# Minibinder design review: a RelE/ParE family toxin

A tryptophan on one of the target's helices was the most distinctive residue of this site, which also took in strands bearing a phenylalanine and several arginines. The target was a RelE/ParE family toxin from a type II toxin-antitoxin system, and the binder was a helical minibinder of 93 residues. All structures and outcomes here are model predictions, and none was tested experimentally.

Target sequence: MEQSARKIELVFYRTLAGNEPVRDWLAGLPIENRRIVGQDLQRVQYRWSVGMPLVRPMGKGLFEVRTDLPDKTIARVLFCFHDGELYALHGFIKKSPKTPEPDLKLARERKKEVEHG

Starting binder sequence: HILSEEELPRVFLNVGLEFGVQLGEAFMEEFGDVDDEDELRALWEEFAYGTIGILEEPENVAELAAARTEEDVRRYFRKIKRKALRELRRIAQ

Computed backbone of the complex, before any changes:
């Protein structure tokens, strides 16, 4: 059976103007940090449906992947599922272990846009 | 309706995603008030690894392999969800 072929498509949130803030954020990271974050996002694409130890639920259908980086910062990507696809909604760097409420609020707003778009 | 070899993986993916969301919501209903992020992550990991253990039980692997219709897939995930929620309640005690 094709268990290894189960790959969720990753879609970057796109604004009405056509910008992709998460893609731009990734491109702005130092190249090694970008590679590590990208690897964790790829792992979520293959592990999401089987028991998600790499992600954490944030409530109301929002999820987070946390990537610990060599420079002792924490990259976080907030995402949701819609129509069988994984939507990357918001990416940010935080040294604190707790995801700030403004970042959660932004991701929730973008999630509503994706679900109603 | 018997799903084709192309349809079955897609249905498993879609229903499996619904199941994952439902487990995440149940977890947050139980532990969403926990302030310590490291404690919350550890609780989630215990729950997630417990659910993986349920999925890997031979009887459940066999049921997954035998699924032919969307109803078979949904029945499979309803069973796994019931078992996972029992483990969630045990973790909460």
């Amino acid at each position: 059976m094709e268990q290894s072929a189960r790959k969720i498509e990753l879609v970057f949130y796109r604004t009405l103007a056509g910008n992709e803030p998460v893609r731009d954020w990734l491109a702005g990271l130092p190249i090694e940090n970008r590679r590590i974050v990208g690897q964790d996002l790829q792992r979520v694409q293959y592990r999401w449906s089987v028991g998600m130890p790499l992600v954490r639920p944030m409530g109301k259908g929002l999820f987070e992947v946390r990537t610990d980086l060599p420079d002792k910062t924490i990259a976080r990507v907030l995402f949701c599922f819609h129509d069988g696809e994984l939507y990357a909604l918001h990416g940010f760097i935080k040294k604190s272990p707790k995801t700030p409420e403004p970042d959660l609020k932004l991701a929730r707003e973008r999630k509503k846009e994706v679900e109603h778009g | 309706h018997i799903l084709s070899e192309e349809e079955l993986p897609r249905v498993f993916l879609n229903v499996g995603l619904e199941f994952g969301v439902q487990l995440g919501e149940a977890f947050m209903e139980e532990f969403g008030d926990v302030d310590d992020e490291d404690e919350l992550r550890a609780l989630w990991e215990e729950f997630a690894y417990g659910t993986i253990g349920i999925l890997e039980e031979p009887e459940n692997v066999a049921e997954l392999a035998a699924a032919r219709t969307e109803e078979d897939v949904r029945r499979y995930f309803r069973k796994i969800k019931r078992k996972a929620l029992r483990e969630l309640r045990r973790i909460a005690q």

Each trial was built on, and compared with, the best design so far, called the baseline.

## Helix 1 and the target's aromatic patch

When L17R was introduced into the binder in trial 1, predicted binding weakened. L17, on helix 1, had rested against the target's W48, F81 and G84, and the arginine variant could not be placed reliably. A charged side chain was probably a poor match for this nonpolar patch.

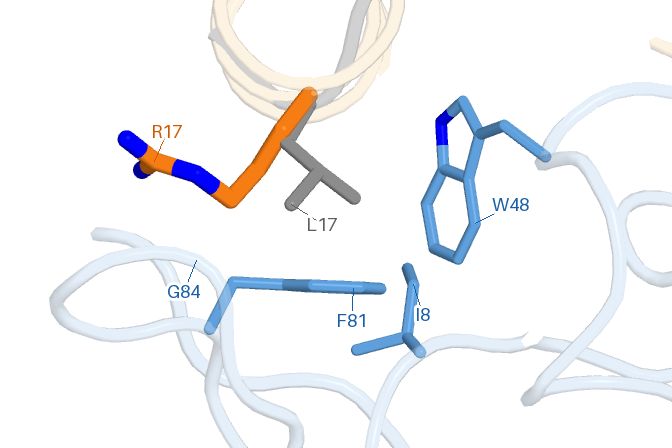
L17R near target W48, F81 and G84, with the old side chain in gray, the new one in orange and target residues in blue. Only one of the repeated predictions is pictured each time, with dashes for its possible hydrogen bonds; some don't hold up in repeat predictions, and the text doesn't count them.

Our model suggested that L13V with E25P, trial 2, greatly hindered recognition of the target. Binder L13 had touched target I8, while E25 had hydrogen-bonded to the backbone of target K60 and G61. No dependable complex emerged. Proline removes the carboxylate and can distort a helix, but its effect was not separated from that of the smaller valine.

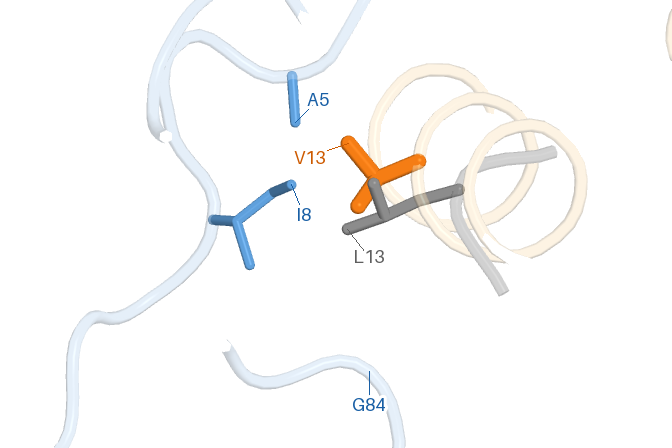
L13V near target A5, I8 and G84.

Trial 3 examined L17M with E37F, and the result was a large predicted loss relative to the baseline. On binder helix 2, E37 had formed a salt bridge with target R56, which phenylalanine cannot make. Methionine kept position 17 nonpolar but changed its shape. The variant's placement was uncertain, and either mutation could have been responsible.

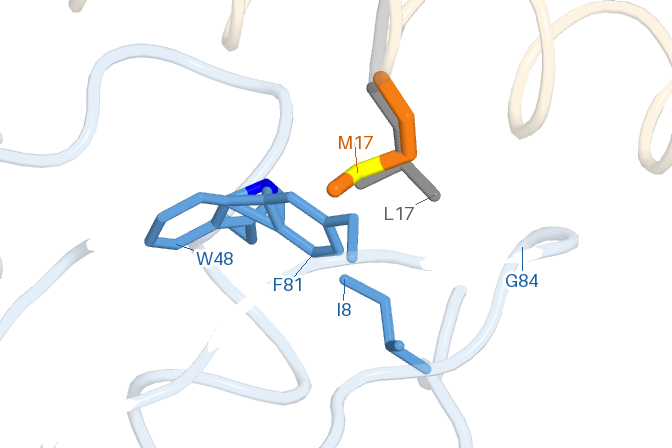
L17M laid onto the earlier design's pose, near target W48, F81 and G84.

## Helix 2 beside target M52 and P53

The predicted effect of I52H, trial 4, was that binding became neither stronger nor weaker. Binder I52 had leaned on target P53, whereas histidine found no lasting partner. Elsewhere, binder E37 gained packing against target R56 and a hydrogen bond to the backbone of target K98. The isoleucine's contact appeared dispensable.

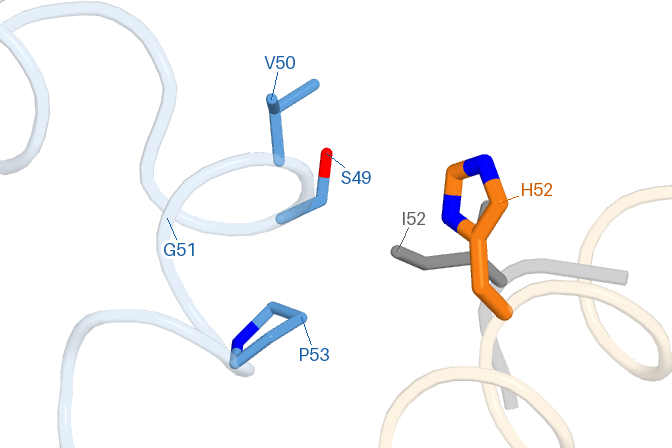
I52H near target S49, V50, G51 and P53.

Computed for I52Y in trial 5: essentially unaltered binding. Tyrosine reached target V50, M52 and P53, and binder E37 made the same gains as in the histidine variant. Broader contact at position 52 brought no evident benefit, so the starting design remained the baseline.

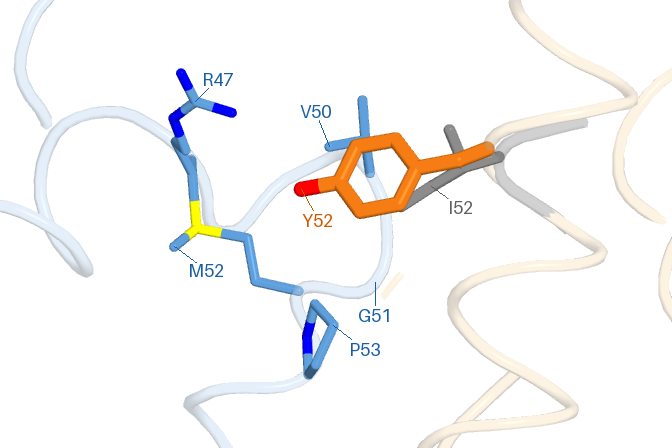
I52Y near target V50, M52 and P53.

When F27A and W44R were introduced in trial 6, predicted binding weakened sharply. Binder W44 had nestled against target M52 and P57 and hydrogen-bonded to the target backbone at M52 and V55, while F27 had only grazed target P57. The variant had no reliable bound arrangement. Losing the tryptophan's combination of a broad ring and a hydrogen-bond donor seemed the likelier cause, though this pair did not isolate it.

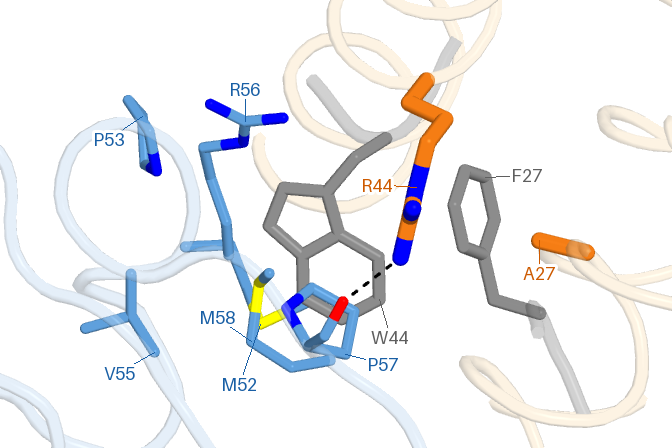
W44R and F27A near target M52, P53, V55 and P57.

## Along target P57 to G61, and out to the N-terminus

Our model suggested that G24I, trial 7, severely hindered recognition. This helix 1 glycine had lightly touched target P57 and F63, and with isoleucine the binder's position became uncertain. The helix may have passed too close to the target here to admit a branched side chain.

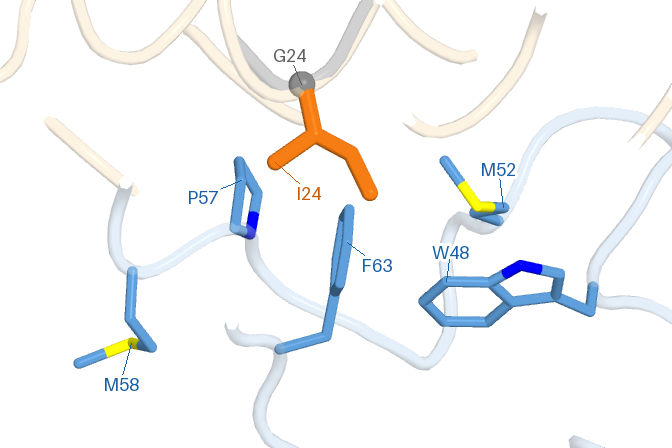
G24I laid onto the earlier design's pose, near target P57, M58 and F63.

Trial 8 examined E25F, and the result was a predicted loss against the baseline. Phenylalanine could not reproduce the glutamate's hydrogen bonds to the backbone of target K60 and G61, and no convincing complex formed. This target loop apparently preferred a hydrogen-bond acceptor to a nonpolar ring.

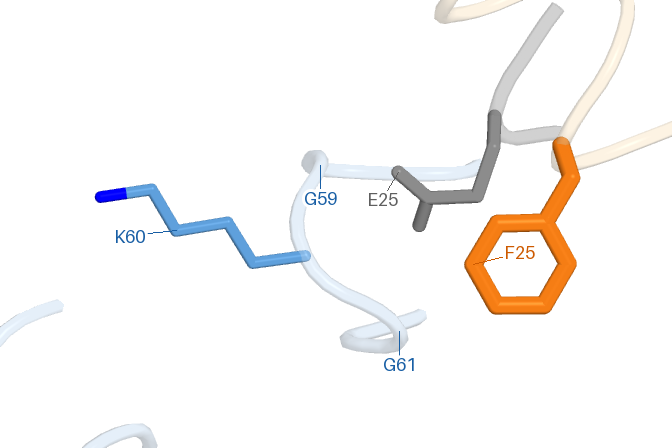
E25F near target G59, K60 and G61.

The predicted effect of L64W, trial 9, was weaker binding. L64, on binder helix 3, had merely brushed target Q3, and the tryptophan variant was not docked with any certainty. So faint an original contact did not explain the loss.

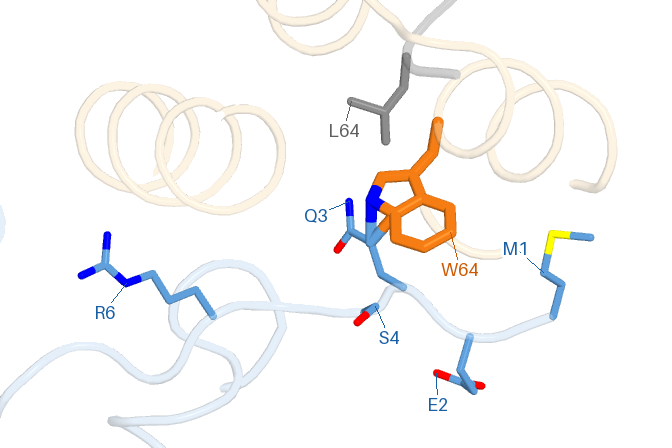
L64W near target M1, Q3 and R6.

Computed for E25D in trial 10: tighter binding to the target. Aspartate kept the hydrogen bonds to the backbone of target K60 and G61, although packing against K60 was absent from this prediction. Binder E37 also gained a hydrogen bond to the backbone of target K98. The shorter side chain may have presented the same carboxylate with less flexibility to lose on binding. E25D entered the baseline.

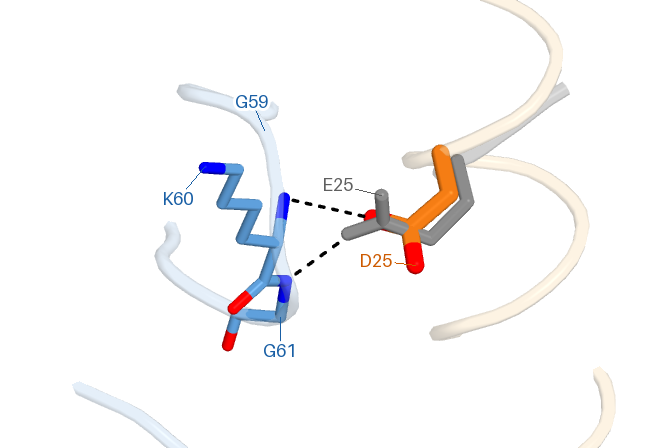
E25D near target G59, K60 and G61.

## Target R56 and the flanks of the interface

When L40Q and E45K were introduced into helix 2 in trial 11, predicted binding improved. Binder L40 had scarcely reached target R56, whereas Q40 hydrogen-bonded to it. Position 45 only skimmed target P53 with either side chain. Binder E37 and R41 now pressed against target R56, and E37 gained a salt bridge to target R66 while losing its bond to target K98. An amide plausibly suited the arginine better than leucine did, but neither mutation was tested alone. Both were carried forward.

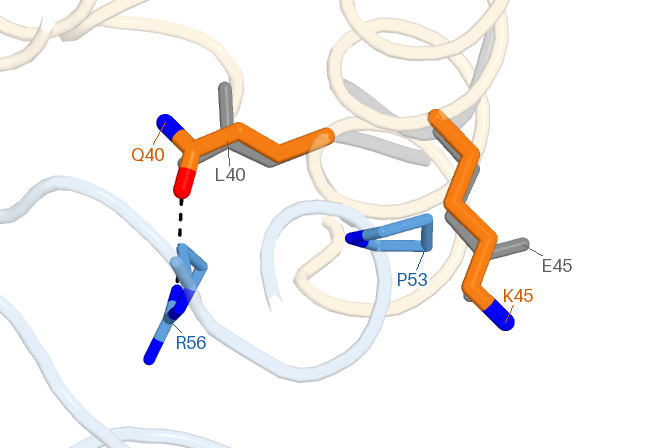
L40Q and E45K near target P53 and R56.

Our model suggested that V21Y with F27Y, trial 12, strongly hindered recognition. Binder V21 had made glancing contact with target G61, F63 and F81. Y21 packed against them and hydrogen-bonded to the F81 backbone, while Y27 kept the phenylalanine's contact with target P57. However, the hydrogen bonds from binder D25 to target G61 and from binder Q40 to target R56 disappeared. The added bulk may have shifted the binder enough to trade established interactions for a local gain.

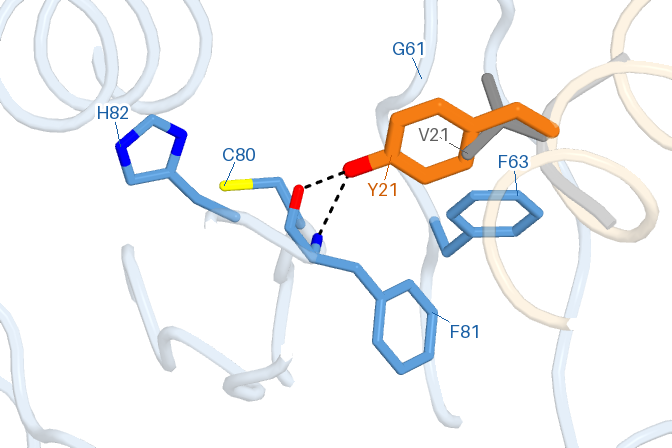
V21Y near target G61, F63 and F81.

Trial 13 examined I52S with A65I, and the result was a large computed loss relative to the baseline. Binder position 52 exchanged a marginal contact with target S49 for one with target G51, and position 65, on helix 3, had no persistent target contact before or after. The contacts did not account for this result. An effect on the binder's own fold was possible but was not shown.

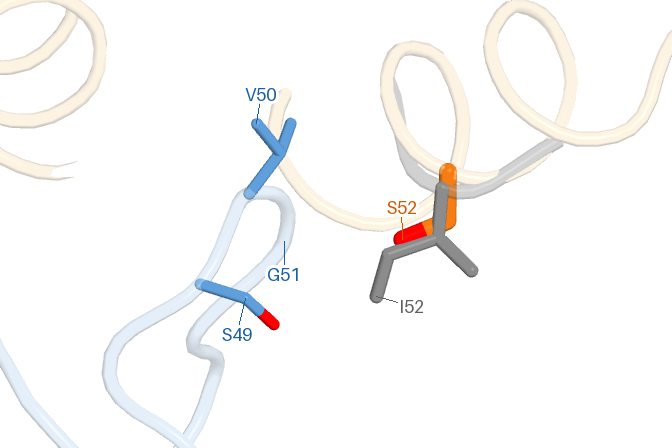
I52S near target S49, V50 and G51.

## Salt bridges and backbone hydrogen bonds

The expected effect of E37K with K45R, trial 14, was much weaker binding. In the baseline, binder E37 formed salt bridges with target R56, R66 and R76 despite lying near target E64, while K45 hardly met target P53. The variant found no trustworthy placement. Lysine was probably repelled by the arginine cluster, although a contribution from the milder K45R could not be excluded.

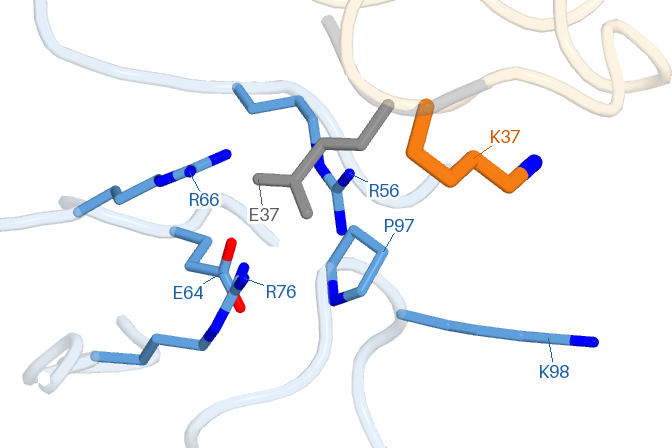
E37K near target R56, E64, R66 and R76.

Computed for D25T in trial 15: weaker binding to the target. Threonine made no sustained target contact, giving up the aspartate's hydrogen bonds to the backbone of target K60 and G61. A new contact between binder T51 and target M52 did not compensate. Together with the earlier variants at position 25, this suggested that the loop favored a carboxylate and that a small polar side chain was not enough.

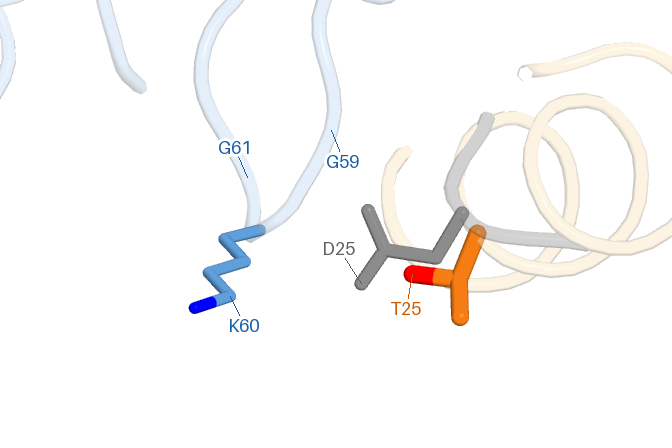
D25T near target G59, K60 and G61.

When W44K was introduced in trial 16, predicted binding fell steeply, and the complex could no longer be modelled with confidence. This time the binder's tryptophan was replaced alone. Lysine, like arginine, can donate hydrogen bonds, but presumably neither could stand in for a rigid ring that lay against target M52 and P57 while bonding to the nearby backbone.

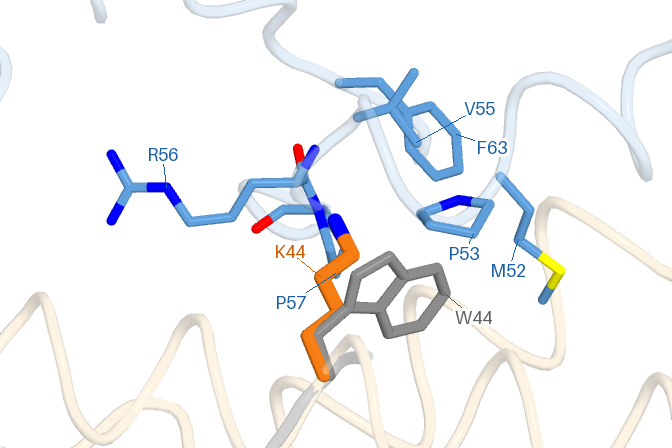
W44K laid onto the earlier design's pose, near target M52, V55 and P57.

Our model suggested that M28Y with E37W, trial 17, greatly hindered recognition. Binder Y28 kept the methionine's contacts with target M58 and G59 but lost P57. W37 lay against target R56 and R66 without the glutamate's salt bridges. Binder D38 also lost its salt bridge to target R66, and binder R41 parted from target R56. Aromatic packing seemed a poor substitute for charge pairing, though M28Y may have shared the cost.

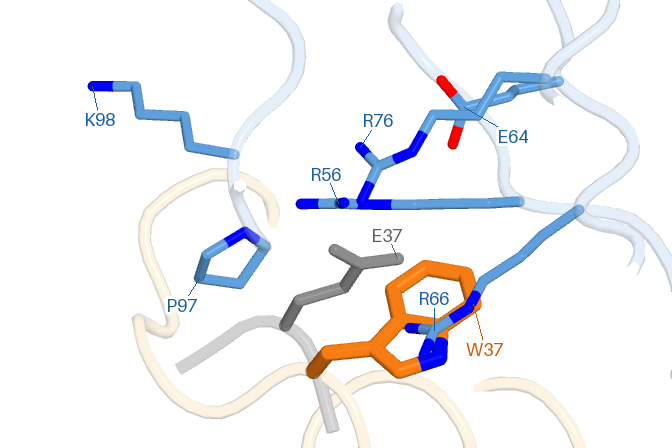
E37W near target R56, E64, R66 and R76.

## The surface around target W48

Trial 18 examined G20L, and the result was a predicted gain over the baseline. The helix 1 glycine had only just reached target W48 and F63, whereas leucine settled against target W48, M52, F63 and F81. Binder L23 and T51 also gained contact with target M52, and F77, on binder helix 4, met target W48. Leucine appeared to fill a hydrophobic hollow, with room that isoleucine at position 24 had seemingly lacked. G20L joined the baseline.

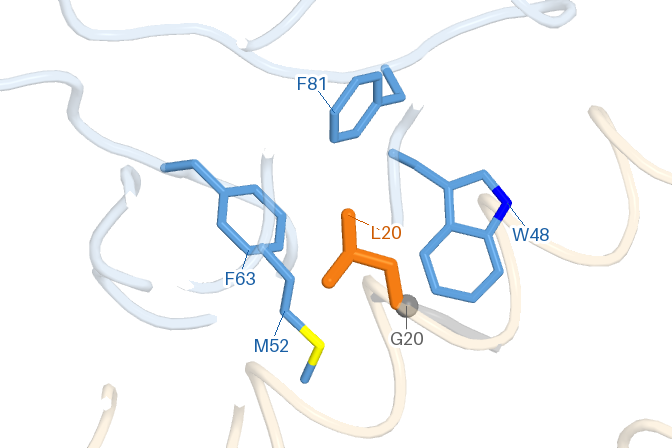
G20L near target W48, M52, F63 and F81.

The predicted effect of L17V with A48V, trial 19, was weaker binding. Binder V17 kept target F81 but lost W48 and G84, and binder V48 kept target P53 but lost M52. Binder I52 and L55 picked up contact with target W48, and I52 with target S49. Meanwhile, binder F19 left target W48, and binder L20 left target F63 and F81. The pair may have tilted helix 1 away from the aromatic patch, and neither mutation was retained.

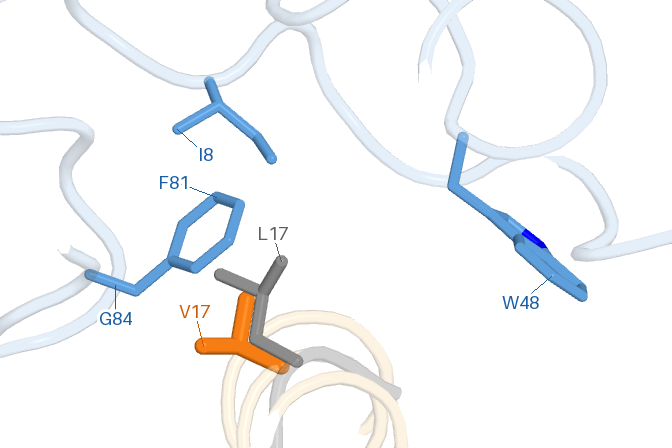
L17V near target W48, F81 and G84.

## The whole interface

The best design was that of trial 18, carrying G20L, E25D, L40Q and E45K. It was predicted to bind far better than the start, and its interface was modelled with confidence.

Final binder sequence: HILSEEELPRVFLNVGLEFLVQLGDAFMEEFGDVDDEDEQRALWKEFAYGTIGILEEPENVAELAAARTEEDVRRYFRKIKRKALRELRRIAQ

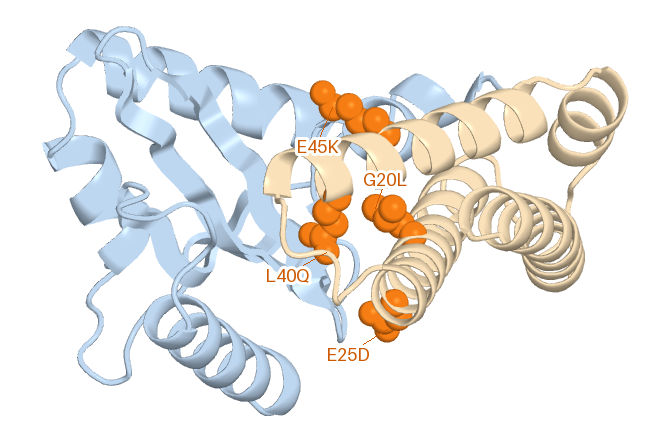
The final complex, with the target in pale blue, the binder in pale orange and the side chains that differ from the start as orange spheres.

## What the target wanted from a binder

The predictions favored a nonpolar center, with leucines at binder positions 17 and 20 against the aromatic patch of target W48, F63 and F81, and tryptophan at 44 against target M52 and P57. Around that center, they favored a carboxylate at binder position 25, preferably aspartate, for the backbone of target K60 and G61. They also appeared to favor glutamate at 37 for the target's arginine cluster and glutamine at 40 for target R56, although the evidence for both came from paired mutations.

The predictions argued against positive charge at binder positions 17 and 44, loss of the carboxylate at 25, isoleucine at 24 and tryptophan at 64. Less directly, they discouraged lysine or aromatic rings at 37, and tyrosines at 21 and 27 together. Binder position 52 tolerated histidine or tyrosine without benefit. Added bulk was favored where it seemed to fill an empty nonpolar space and left the surrounding hydrogen bonds and salt bridges intact.